# Fitting an antibody to ATP synthase subunit delta

This site on ATP synthase subunit delta from Bacillota poses a mixed chemical problem. Its helices carry greasy side chains among acidic ones, and an adjoining loop offers backbone groups and a lysine. A binder must cover the nonpolar surface while replacing the hydrogen bonds that buried polar groups lose to water.

Target sequence: MAELVGKRYGSAFFQLAKEENIVKEMYEEFKFVNDTVKNEKDLKILLESPRLNADEKKEIIENIFSGKVNAKLLGLLKLIIEKRRIKSLNDIFNEFKALVDEDNNKIKATAVTVVEMKDKELNDLKTLLEEKLNQKVELKNVIDKTLLGGVLLRIGDKVIDGSIKRRMELLREDLLKIKVI

Starting antibody Fv: VH: DVQLQESGPSLVKPSQTLSLTCSVTGDSIRLYAWSWIRKFPGNRLEYMGYVFSSRLIYYNPSLKSRISITRDTSKNQYYLDLNSVTTEDTATYYCANNNGPYWGQGTLVTVSA VL: DIVLTQSPATLSVTPGNSVSLSCRASQSISSNLHWYQQKSHESPRLLIKAASTRVSGIPSRFSGSGSGTDFTLSINSVETEDFGMYFCQQRYLNSVTFGGGTKLEIK

Co-folded model of the target and the binder:
Amino acid sequence: MAELVGKRYGSAFFQLAKEENIVKEMYEEFKFVNDTVKNEKDLKILLESPRLNADEKKEIIENIFSGKVNAKLLGLLKLIIEKRRIKSLNDIFNEFKALVDEDNNKIKATAVTVVEMKDKELNDLKTLLEEKLNQKVELKNVIDKTLLGGVLLRIGDKVIDGSIKRRMELLREDLLKIKVI
Amino acid sequence: DVQLQESGPSLVKPSQTLSLTCSVTGDSIRLYAWSWIRKFPGNRLEYMGYVFSSRLIYYNPSLKSRISITRDTSKNQYYLDLNSVTTEDTATYYCANNNGPYWGQGTLVTVSA
Amino acid sequence: DIVLTQSPATLSVTPGNSVSLSCRASQSISSNLHWYQQKSHESPRLLIKAASTRVSGIPSRFSGSGSGTDFTLSINSVETEDFGMYFCQQRYLNSVTFGGGTKLEIK
Repeated sequence: MAELVGKRYGSAFFQLAKEENIVKEMYEEFKFVNDTVKNEKDLKILLESPRLNADEKKEIIENIFSGKVNAKLLGLLKLIIEKRRIKSLNDIFNEFKALVDEDNNKIKATAVTVVEMKDKELNDLKTLLEEKLNQKVELKNVIDKTLLGGVLLRIGDKVIDGSIKRRMELLREDLLKIKVI
Repeated sequence: DVQLQESGPSLVKPSQTLSLTCSVTGDSIRLYAWSWIRKFPGNRLEYMGYVFSSRLIYYNPSLKSRISITRDTSKNQYYLDLNSVTTEDTATYYCANNNGPYWGQGTLVTVSA
Repeated sequence: DIVLTQSPATLSVTPGNSVSLSCRASQSISSNLHWYQQKSHESPRLLIKAASTRVSGIPSRFSGSGSGTDFTLSINSVETEDFGMYFCQQRYLNSVTFGGGTKLEIK
């Protein structure tokens, strides 16, 4: 039960942070909140107490954390209080952290093309890149009509535009060699 | 509504401890964090710290060796102690709830021989 | 520690005109920037929290914007009661600091 609650709220918050491109900030802030609650016993007792109603607990959270963390994280804390899940805060954070760590291990790649790639073509390229790089890849397509043609591939944090073209040519050559039939 | 009132000496000698009290009315201090802020001559503000409970306390790193913020929920008061003061600690001292909007009116403390 | 730099140090304005006050953080603080007003002989008053959220009871002529390191307080059609000091404050995580202030004075 606690692990399921952690997965539900942690993954929902990760998706929000990813969509808004604030994953790094939310990790630092969520870790700060989780560590504060874990290390301050009086705060943990108050938040977990059946003698305080949800509104009182939200006021405590607002008073301590408002202006110190992003409003979306504050909203998550208030939501888990409203849903009576505050005892699972550490599990929620641990799921969020695991998703952040997994995302950090992905290679970020962009396929720049003159015309939009079809979904199948994009997925096939992603799979090929994952096989050649032996690592998970997050691939997206960007249209640039100023290209001379073909596909320009930007891979991860490595800034080697000439080698990006060379790497694409090598992957294309390897693909042609593999496809015998 | 919530009201805050600073009290304590207006004159303190160098090397002594500056001790101030904030009296809070209109709500209990038990469930919230409460701050001390000071304004120097020349209109510069400095955040000194807050207290939430006996162990959830923040101190400005520049003051950490000299500052103590404590509370007494039975009196609905919280306190500032600033040790080893110098003339550079002359300021108007404010108590406030941690997130605003409630501030005391401030008390001028002069440090001089 | 996170340094907040406010500019200009002094801003002279004729009532009725609009102004913008700048606050720049030494590192990203996301949207965790707050604006205070302090008139002579008064306690500071919170105007804007979290970069852009106006506090209840604050006139609509005050607005805030920005994120990351660059923040702005805007006052549309300055009124005579608006003259005084303006401070930005950050409370990002375990750090709380104020900017040096901007004095808004009558031209």

Every structure and binding outcome here comes from computation rather than experiment. Numbering is sequential along each chain, and antibody residues are labelled heavy or light. Each variant is compared with its parent sequence, the best design so far.

## 1. Light tyrosine 92 to glutamate

Light Tyr92, in CDR-L3, rests against target Glu29. In the glutamate variant, the predicted hold on the target is far weaker.

No reliable binding pose emerges. Losing the ring's packing probably hurts, and a carboxylate beside target Glu29 may add repulsion. The parent sequence stays.

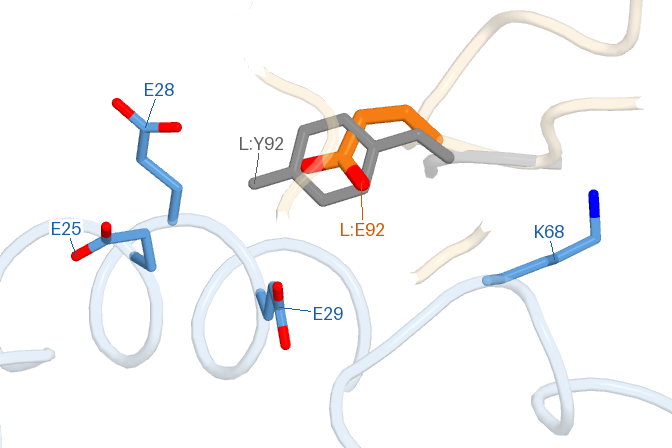
Light tyrosine 92 to glutamate is laid onto the parent's pose, with the old side chain gray, the new one orange, and target Glu25, Glu28, Glu29 and Lys68 blue. Each close-up shows one of several predicted models, with close polar atoms joined by dashes; a bond that most other predictions lack is treated as absent in the text.

## 2. Heavy tyrosine 32 to isoleucine

Heavy Tyr32, in CDR-H1, lies against target Glu59 and Asn63 and hydrogen-bonds to the glutamate. Scoring this swap suggests essentially unchanged binding, and it is not kept.

Isoleucine retains only the contact with target Asn63, and heavy Ser53 loses its bond to target Glu40. The tyrosine hydroxyl seems dispensable here.

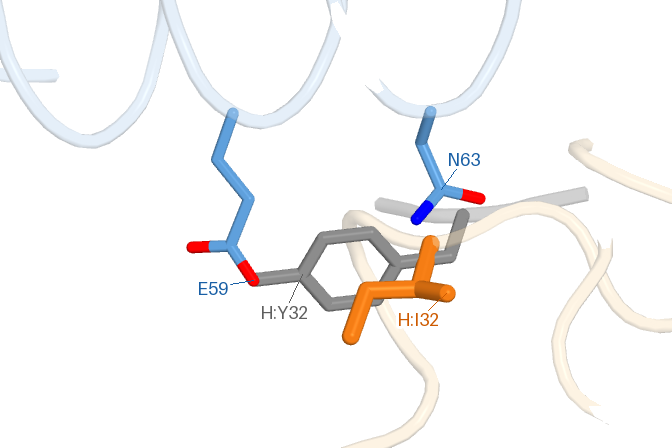
Heavy tyrosine 32 to isoleucine is shown beside target Glu59 and Asn63.

## 3. Heavy leucine 56 to aspartate and heavy asparagine 98 to valine

Heavy Leu56, in CDR-H2, touches target Glu40 and offers it a backbone hydrogen bond. Heavy Asn98, in CDR-H3, bonds to the backbone of target Asn63. If these swaps go ahead, the parent sequence is expected to be much the better binder, so it stays.

The variant cannot be placed confidently. Aspartate may repel target Glu40, and valine's side chain cannot hydrogen-bond, but these effects are not separated.

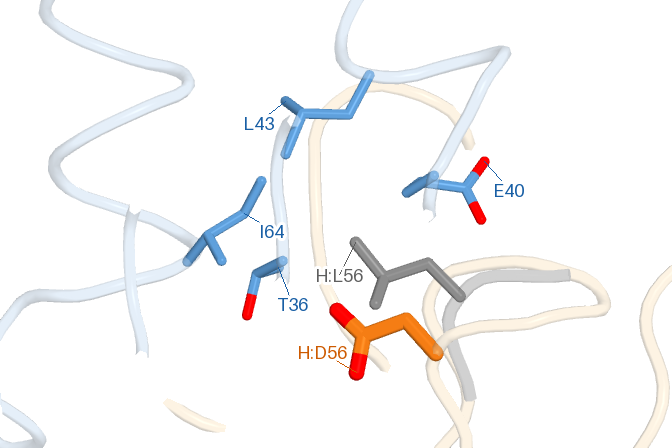
Heavy leucine 56 to aspartate appears among target Thr36, Glu40, Leu43 and Ile64.

## 4. Heavy tyrosine 50 to glutamate and light tyrosine 92 to asparagine

Heavy Tyr50, in CDR-H2, grazes target Lys68, while light Tyr92 meets target Glu29. The computed verdict is greatly reduced binding, and neither swap survives.

There is no dependable pose to inspect. A second loss involving light 92 fits a need for its ring, although the heavy swap could also be responsible.

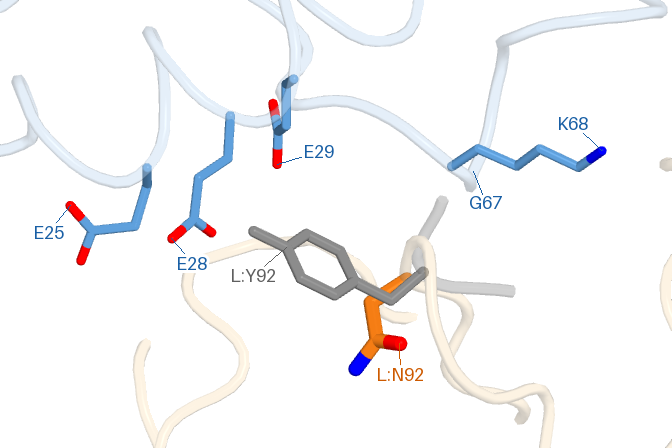
Light tyrosine 92 to asparagine is drawn near target Glu28, Glu29 and Lys68.

## 5. Light asparagine 32 to phenylalanine and light asparagine 94 to glutamate

Light Asn32, in CDR-L1, sits against the target loop at Gly67, Lys68 and Val69. Light Asn94, in CDR-L3, touches target Phe32. In this binder, the pair sharply reduces predicted binding and is dropped.

The modelled complex is too uncertain to supply contacts. One possibility is that a phenyl ring crowds the loop.

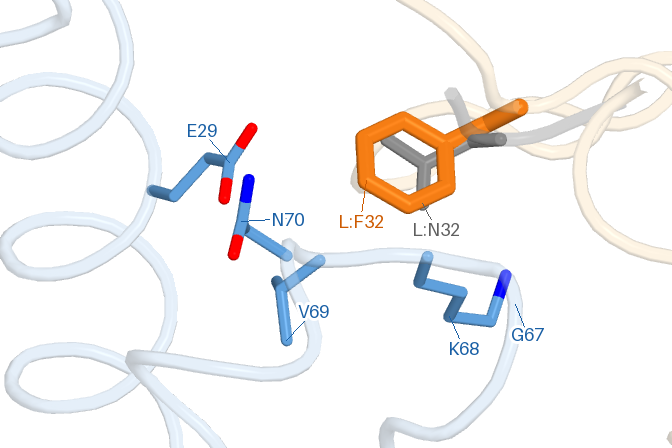
Light asparagine 32 to phenylalanine is shown by target Gly67, Lys68 and Val69.

## 6. Heavy leucine 56 to arginine

Heavy Leu56 meets target Glu40 through packing and a backbone hydrogen bond. With arginine, the modelled hold on the target is weaker, so leucine stays.

Arginine touches target Phe32, Thr36 and Glu40 and bonds to the threonine. However, heavy Ala33 loses its bond to target Asn63, and heavy Tyr32 its packing against target Glu59. The local gain may come at the expense of CDR-H1's fit.

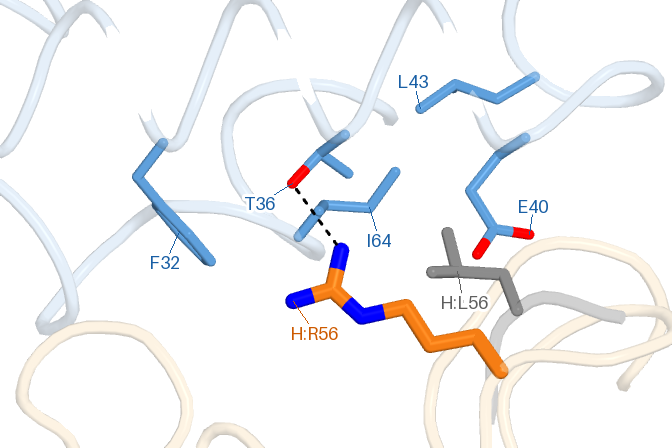
Heavy leucine 56 to arginine appears with target Phe32, Thr36 and Glu40.

## 7. Heavy asparagine 99 to arginine and light asparagine 32 to tyrosine

Heavy Asn99, in CDR-H3, bonds to the backbone of target Glu62 and Asn63, while light Asn32 borders the target loop. Scoring the pair suggests far poorer binding, and the parent sequence stands.

No credible pose is found. Both swaps put bulk close to target backbone, so either might obstruct the approach.

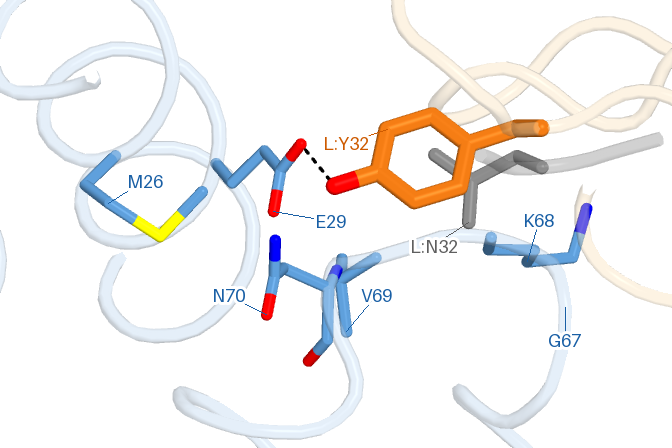
Light asparagine 32 to tyrosine is drawn near target Glu29 and the loop from Gly67 to Asn70.

## 8. Light asparagine 94 to glutamate

Light Asn94 leans on target Phe32. If this swap goes ahead, the parent sequence is predicted to be roughly matched. Asparagine is retained.

Glutamate makes the same contact. Its tolerance here points to phenylalanine at light 32 as the likely problem in variant 5.

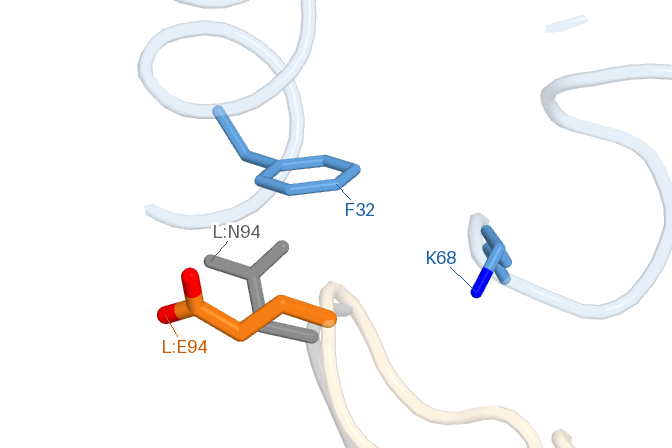
Light asparagine 94 to glutamate is shown with target Phe32 and Lys68.

## 9. Swaps at heavy 55 and 99 and light 32 and 96

This variant changes heavy arginine 55 to asparagine, heavy asparagine 99 to serine, light asparagine 32 to arginine and light valine 96 to phenylalanine. Heavy Arg55 skims target Glu40 and light Val96 skims target Lys68, while the two old asparagines meet the target's helix backbone and loop. The computed verdict is much reduced binding, and nothing is carried forward.

Without a trustworthy pose, the cause remains open. Bulk at light 32 is again a suspect.

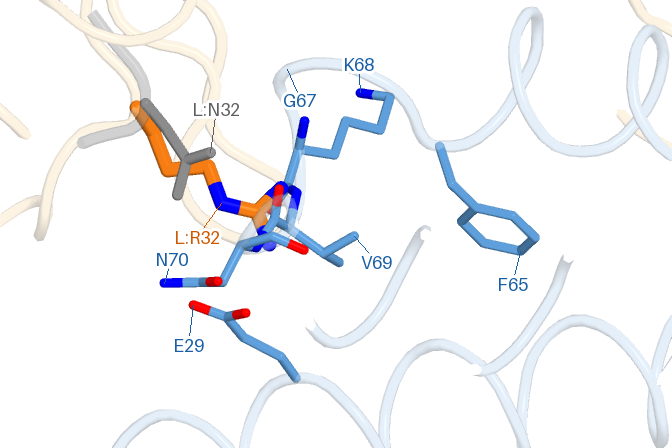
Light asparagine 32 to arginine is laid onto the parent's pose near target Gly67, Lys68 and Val69.

## 10. Light histidine 34 to threonine

Light His34, in CDR-L1, touches target Gly67 and bonds to its backbone. In this binder, threonine boosts predicted binding, and the variant becomes the parent sequence.

Threonine itself makes no lasting contact. Instead, heavy Tyr32 reaches target Ile60, heavy Phe52 reaches target Asp42, and light Arg91 bonds to the backbone of target Ile64. The smaller residue may let the interface settle differently.

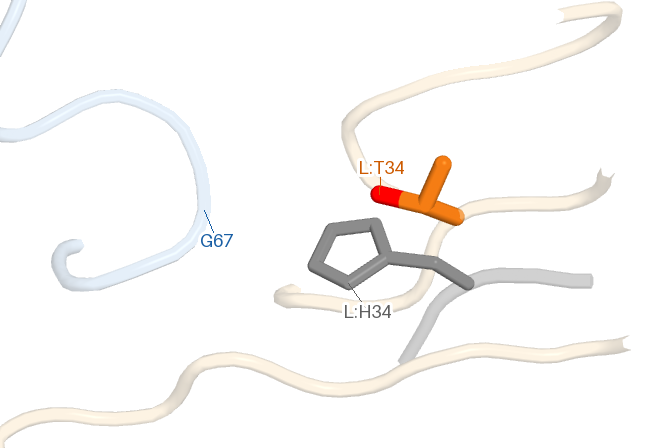
Light histidine 34 to threonine appears beside target Gly67.

## 11. Heavy arginine 55 to tyrosine and light asparagine 32 to serine

Heavy Arg55, in CDR-H2, brushes target Asn39 and Glu40, and light Asn32 now contacts target Gly67 and Val69. In this variant, the predicted hold on the target is far weaker, and both swaps are discarded.

Tyrosine meets target Asp42, and serine bonds to the backbone of target Gly67. CDR-H1 loses some packing against target Leu46 and Ile60, but contacts are gained elsewhere, so the size of the drop is not clearly explained.

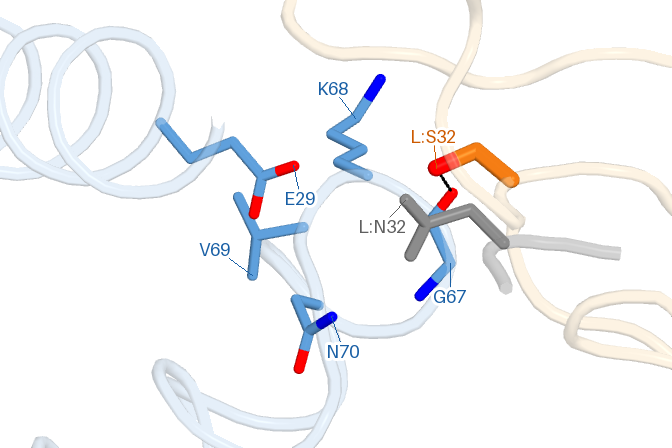
Light asparagine 32 to serine is drawn with target Gly67, Lys68 and Val69.

## 12. Heavy tyrosine 32 to histidine and heavy phenylalanine 52 to tyrosine

Heavy Tyr32 contacts target Glu59, Ile60 and Asn63. Heavy Phe52, in CDR-H2, covers target Asp42, Leu43, Leu46 and Ile64. Scoring these swaps suggests much poorer binding, so the parent sequence remains.

Histidine bonds to target Glu59 and Asn63, but the new tyrosine keeps only target Leu46 and Ile64. Heavy Ala33 and Asn98 also lose their bonds to target Asn63. A hydroxyl may suit the greasy patch poorly, though neither swap is tested alone.

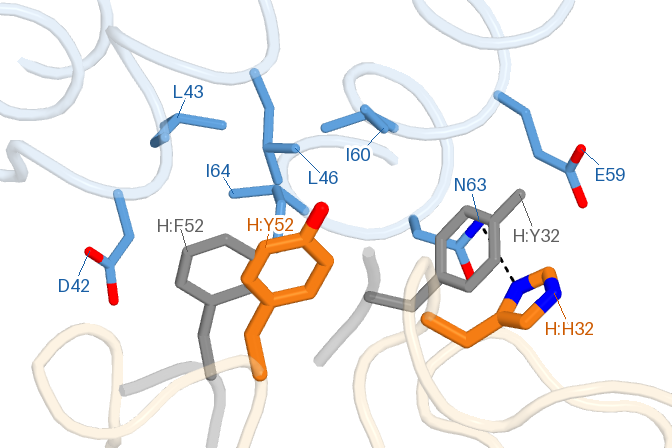
Heavy phenylalanine 52 to tyrosine and heavy tyrosine 32 to histidine are shown with target Leu46, Glu59, Asn63 and Ile64.

## 13. Swaps at heavy 31 and 33 and light 32 and 91

The swaps are heavy leucine 31 to arginine, heavy alanine 33 to leucine, light asparagine 32 to serine and light arginine 91 to serine. In CDR-H1, heavy Leu31 touches target Leu46, Leu52 and Ile60, and the backbone of heavy Ala33 bonds to target Asn63. Light Asn32 borders the target loop. Light Arg91, in CDR-L3, bonds to the backbone of target Ile64 and Ser66 but lies near the like charge of target Lys68. If these swaps go ahead, the parent sequence is expected to be outperformed, and all are kept.

Heavy Arg31 forms a salt bridge with target Glu56 while still touching Ile60, and heavy Leu33 lies against target Ile64 and Lys68. Both serines bond to the backbone of target Gly67, and heavy Arg71, in the framework, pairs with target Asp42. Better charge matching plausibly helps, but no single swap can be credited. Light Ser32 also appears in variant 11, so it does not guarantee a gain.

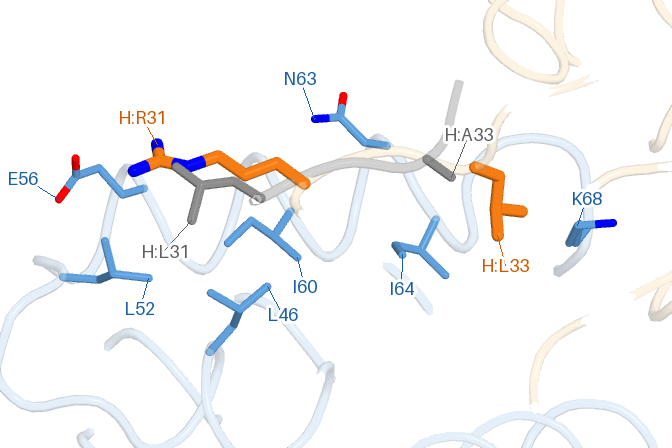
Heavy leucine 31 to arginine and heavy alanine 33 to leucine appear with target Glu56, Ile60, Ile64 and Lys68.

## 14. Light threonine 34 to histidine and light valine 96 to alanine

Light Thr34 has no persistent target contact, and light Val96, in CDR-L3, only grazes target Lys68. The computed verdict is improved binding, making this the parent sequence.

The restored histidine touches target Gly67, while alanine has no steady partner. Heavy Ser53 and Ser54 gain backbone bonds to target Glu40, although some other contacts lapse. Since removing this histidine helps in variant 10, either its value depends on its neighbours or alanine supplies the gain.

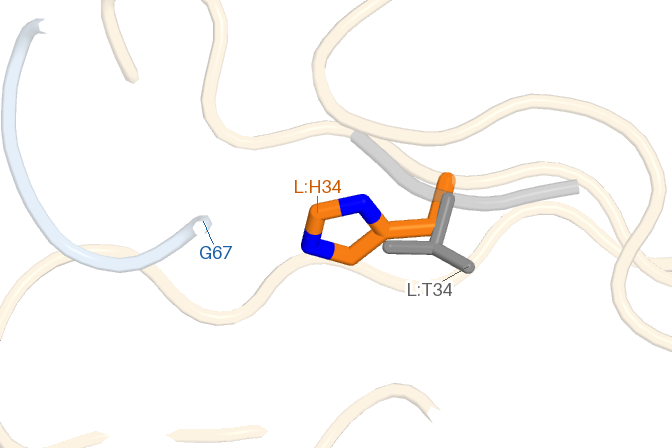
Light threonine 34 to histidine is drawn beside target Gly67.

## 15. Swaps at heavy 50 and 53 and light 32 and 93

This variant changes heavy tyrosine 50 to phenylalanine, heavy serine 53 to tyrosine, light serine 32 to asparagine and light leucine 93 to isoleucine. Heavy Tyr50 now bonds to target Lys68, heavy Ser53 to target Glu40 and Asp42, and light Ser32 to target Gly67. Light Leu93 touches target Glu29 and Phe32, and its backbone bonds to target Lys68. In this binder, the combination greatly reduces predicted binding and is rejected.

Phenylalanine and tyrosine keep packing but lose those positions' hydrogen bonds. Asparagine bonds to the backbone of target Val69 instead, and isoleucine preserves leucine's contacts. The salt bridge from heavy Arg31 to target Glu56 also disappears. Lost polar pairings may together explain the decline.

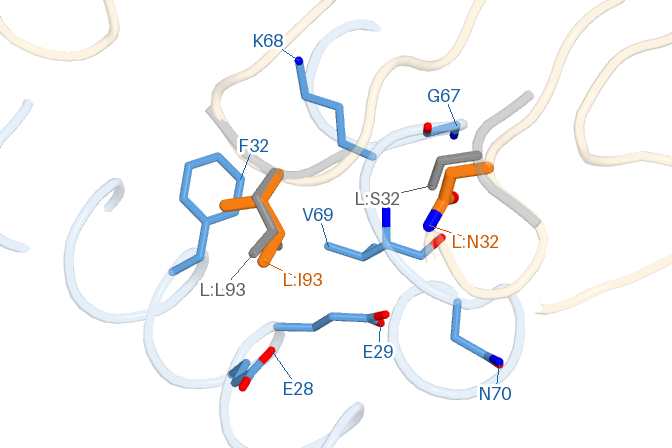
Light leucine 93 to isoleucine and light serine 32 to asparagine are shown with target Glu29, Phe32, Gly67, Lys68 and Val69.

## What this target wants

The best design is variant 14, with a confidently modelled interface and far better predicted binding than the start. It differs from the start by heavy Arg31 and Leu33 and light Ser32, Ser91 and Ala96.

Final sequence: VH: DVQLQESGPSLVKPSQTLSLTCSVTGDSIRRYLWSWIRKFPGNRLEYMGYVFSSRLIYYNPSLKSRISITRDTSKNQYYLDLNSVTTEDTATYYCANNNGPYWGQGTLVTVSA VL: DIVLTQSPATLSVTPGNSVSLSCRASQSISSSLHWYQQKSHESPRLLIKAASTRVSGIPSRFSGSGSGTDFTLSINSVETEDFGMYFCQQSYLNSATFGGGTKLEIK

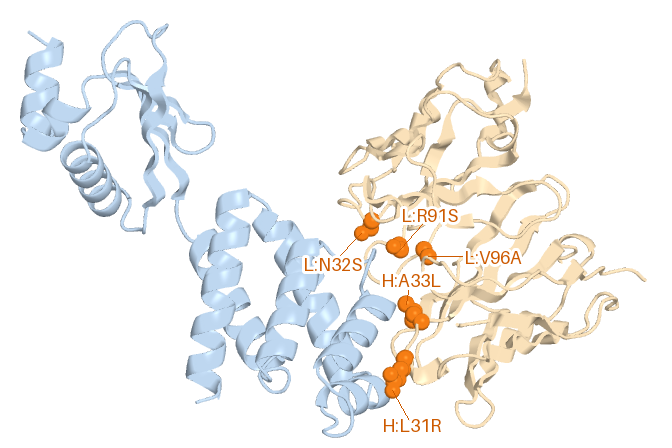
The whole final complex shows the target in pale blue, the binder in pale orange and the side chains that differ from the start as orange spheres.

Along the helices, the predictions favor arginines at heavy 31 and 71 opposite target Glu56 and Asp42, with nonpolar heavy Phe52 over target Leu43 and Ile64. The backbone of heavy 53 to 56 supplies hydrogen bonds to target Glu40.

At the loop, they favor small hydroxyl side chains at light 32 and 91 for the backbone of target Gly67, and heavy Asn99 for that of target Ser66. Heavy Leu33, heavy Tyr50 and the CDR-L3 backbone surround target Lys68, while light Tyr92 and Leu93 cover target Glu29 and Phe32. Several of these preferences rest on combined swaps.

The predictions argue against bulk at light 32, charge at heavy 56 and loss of the ring at light 92. Above all, they favor judging a swap by the whole interface, since a new local hydrogen bond can accompany larger losses elsewhere.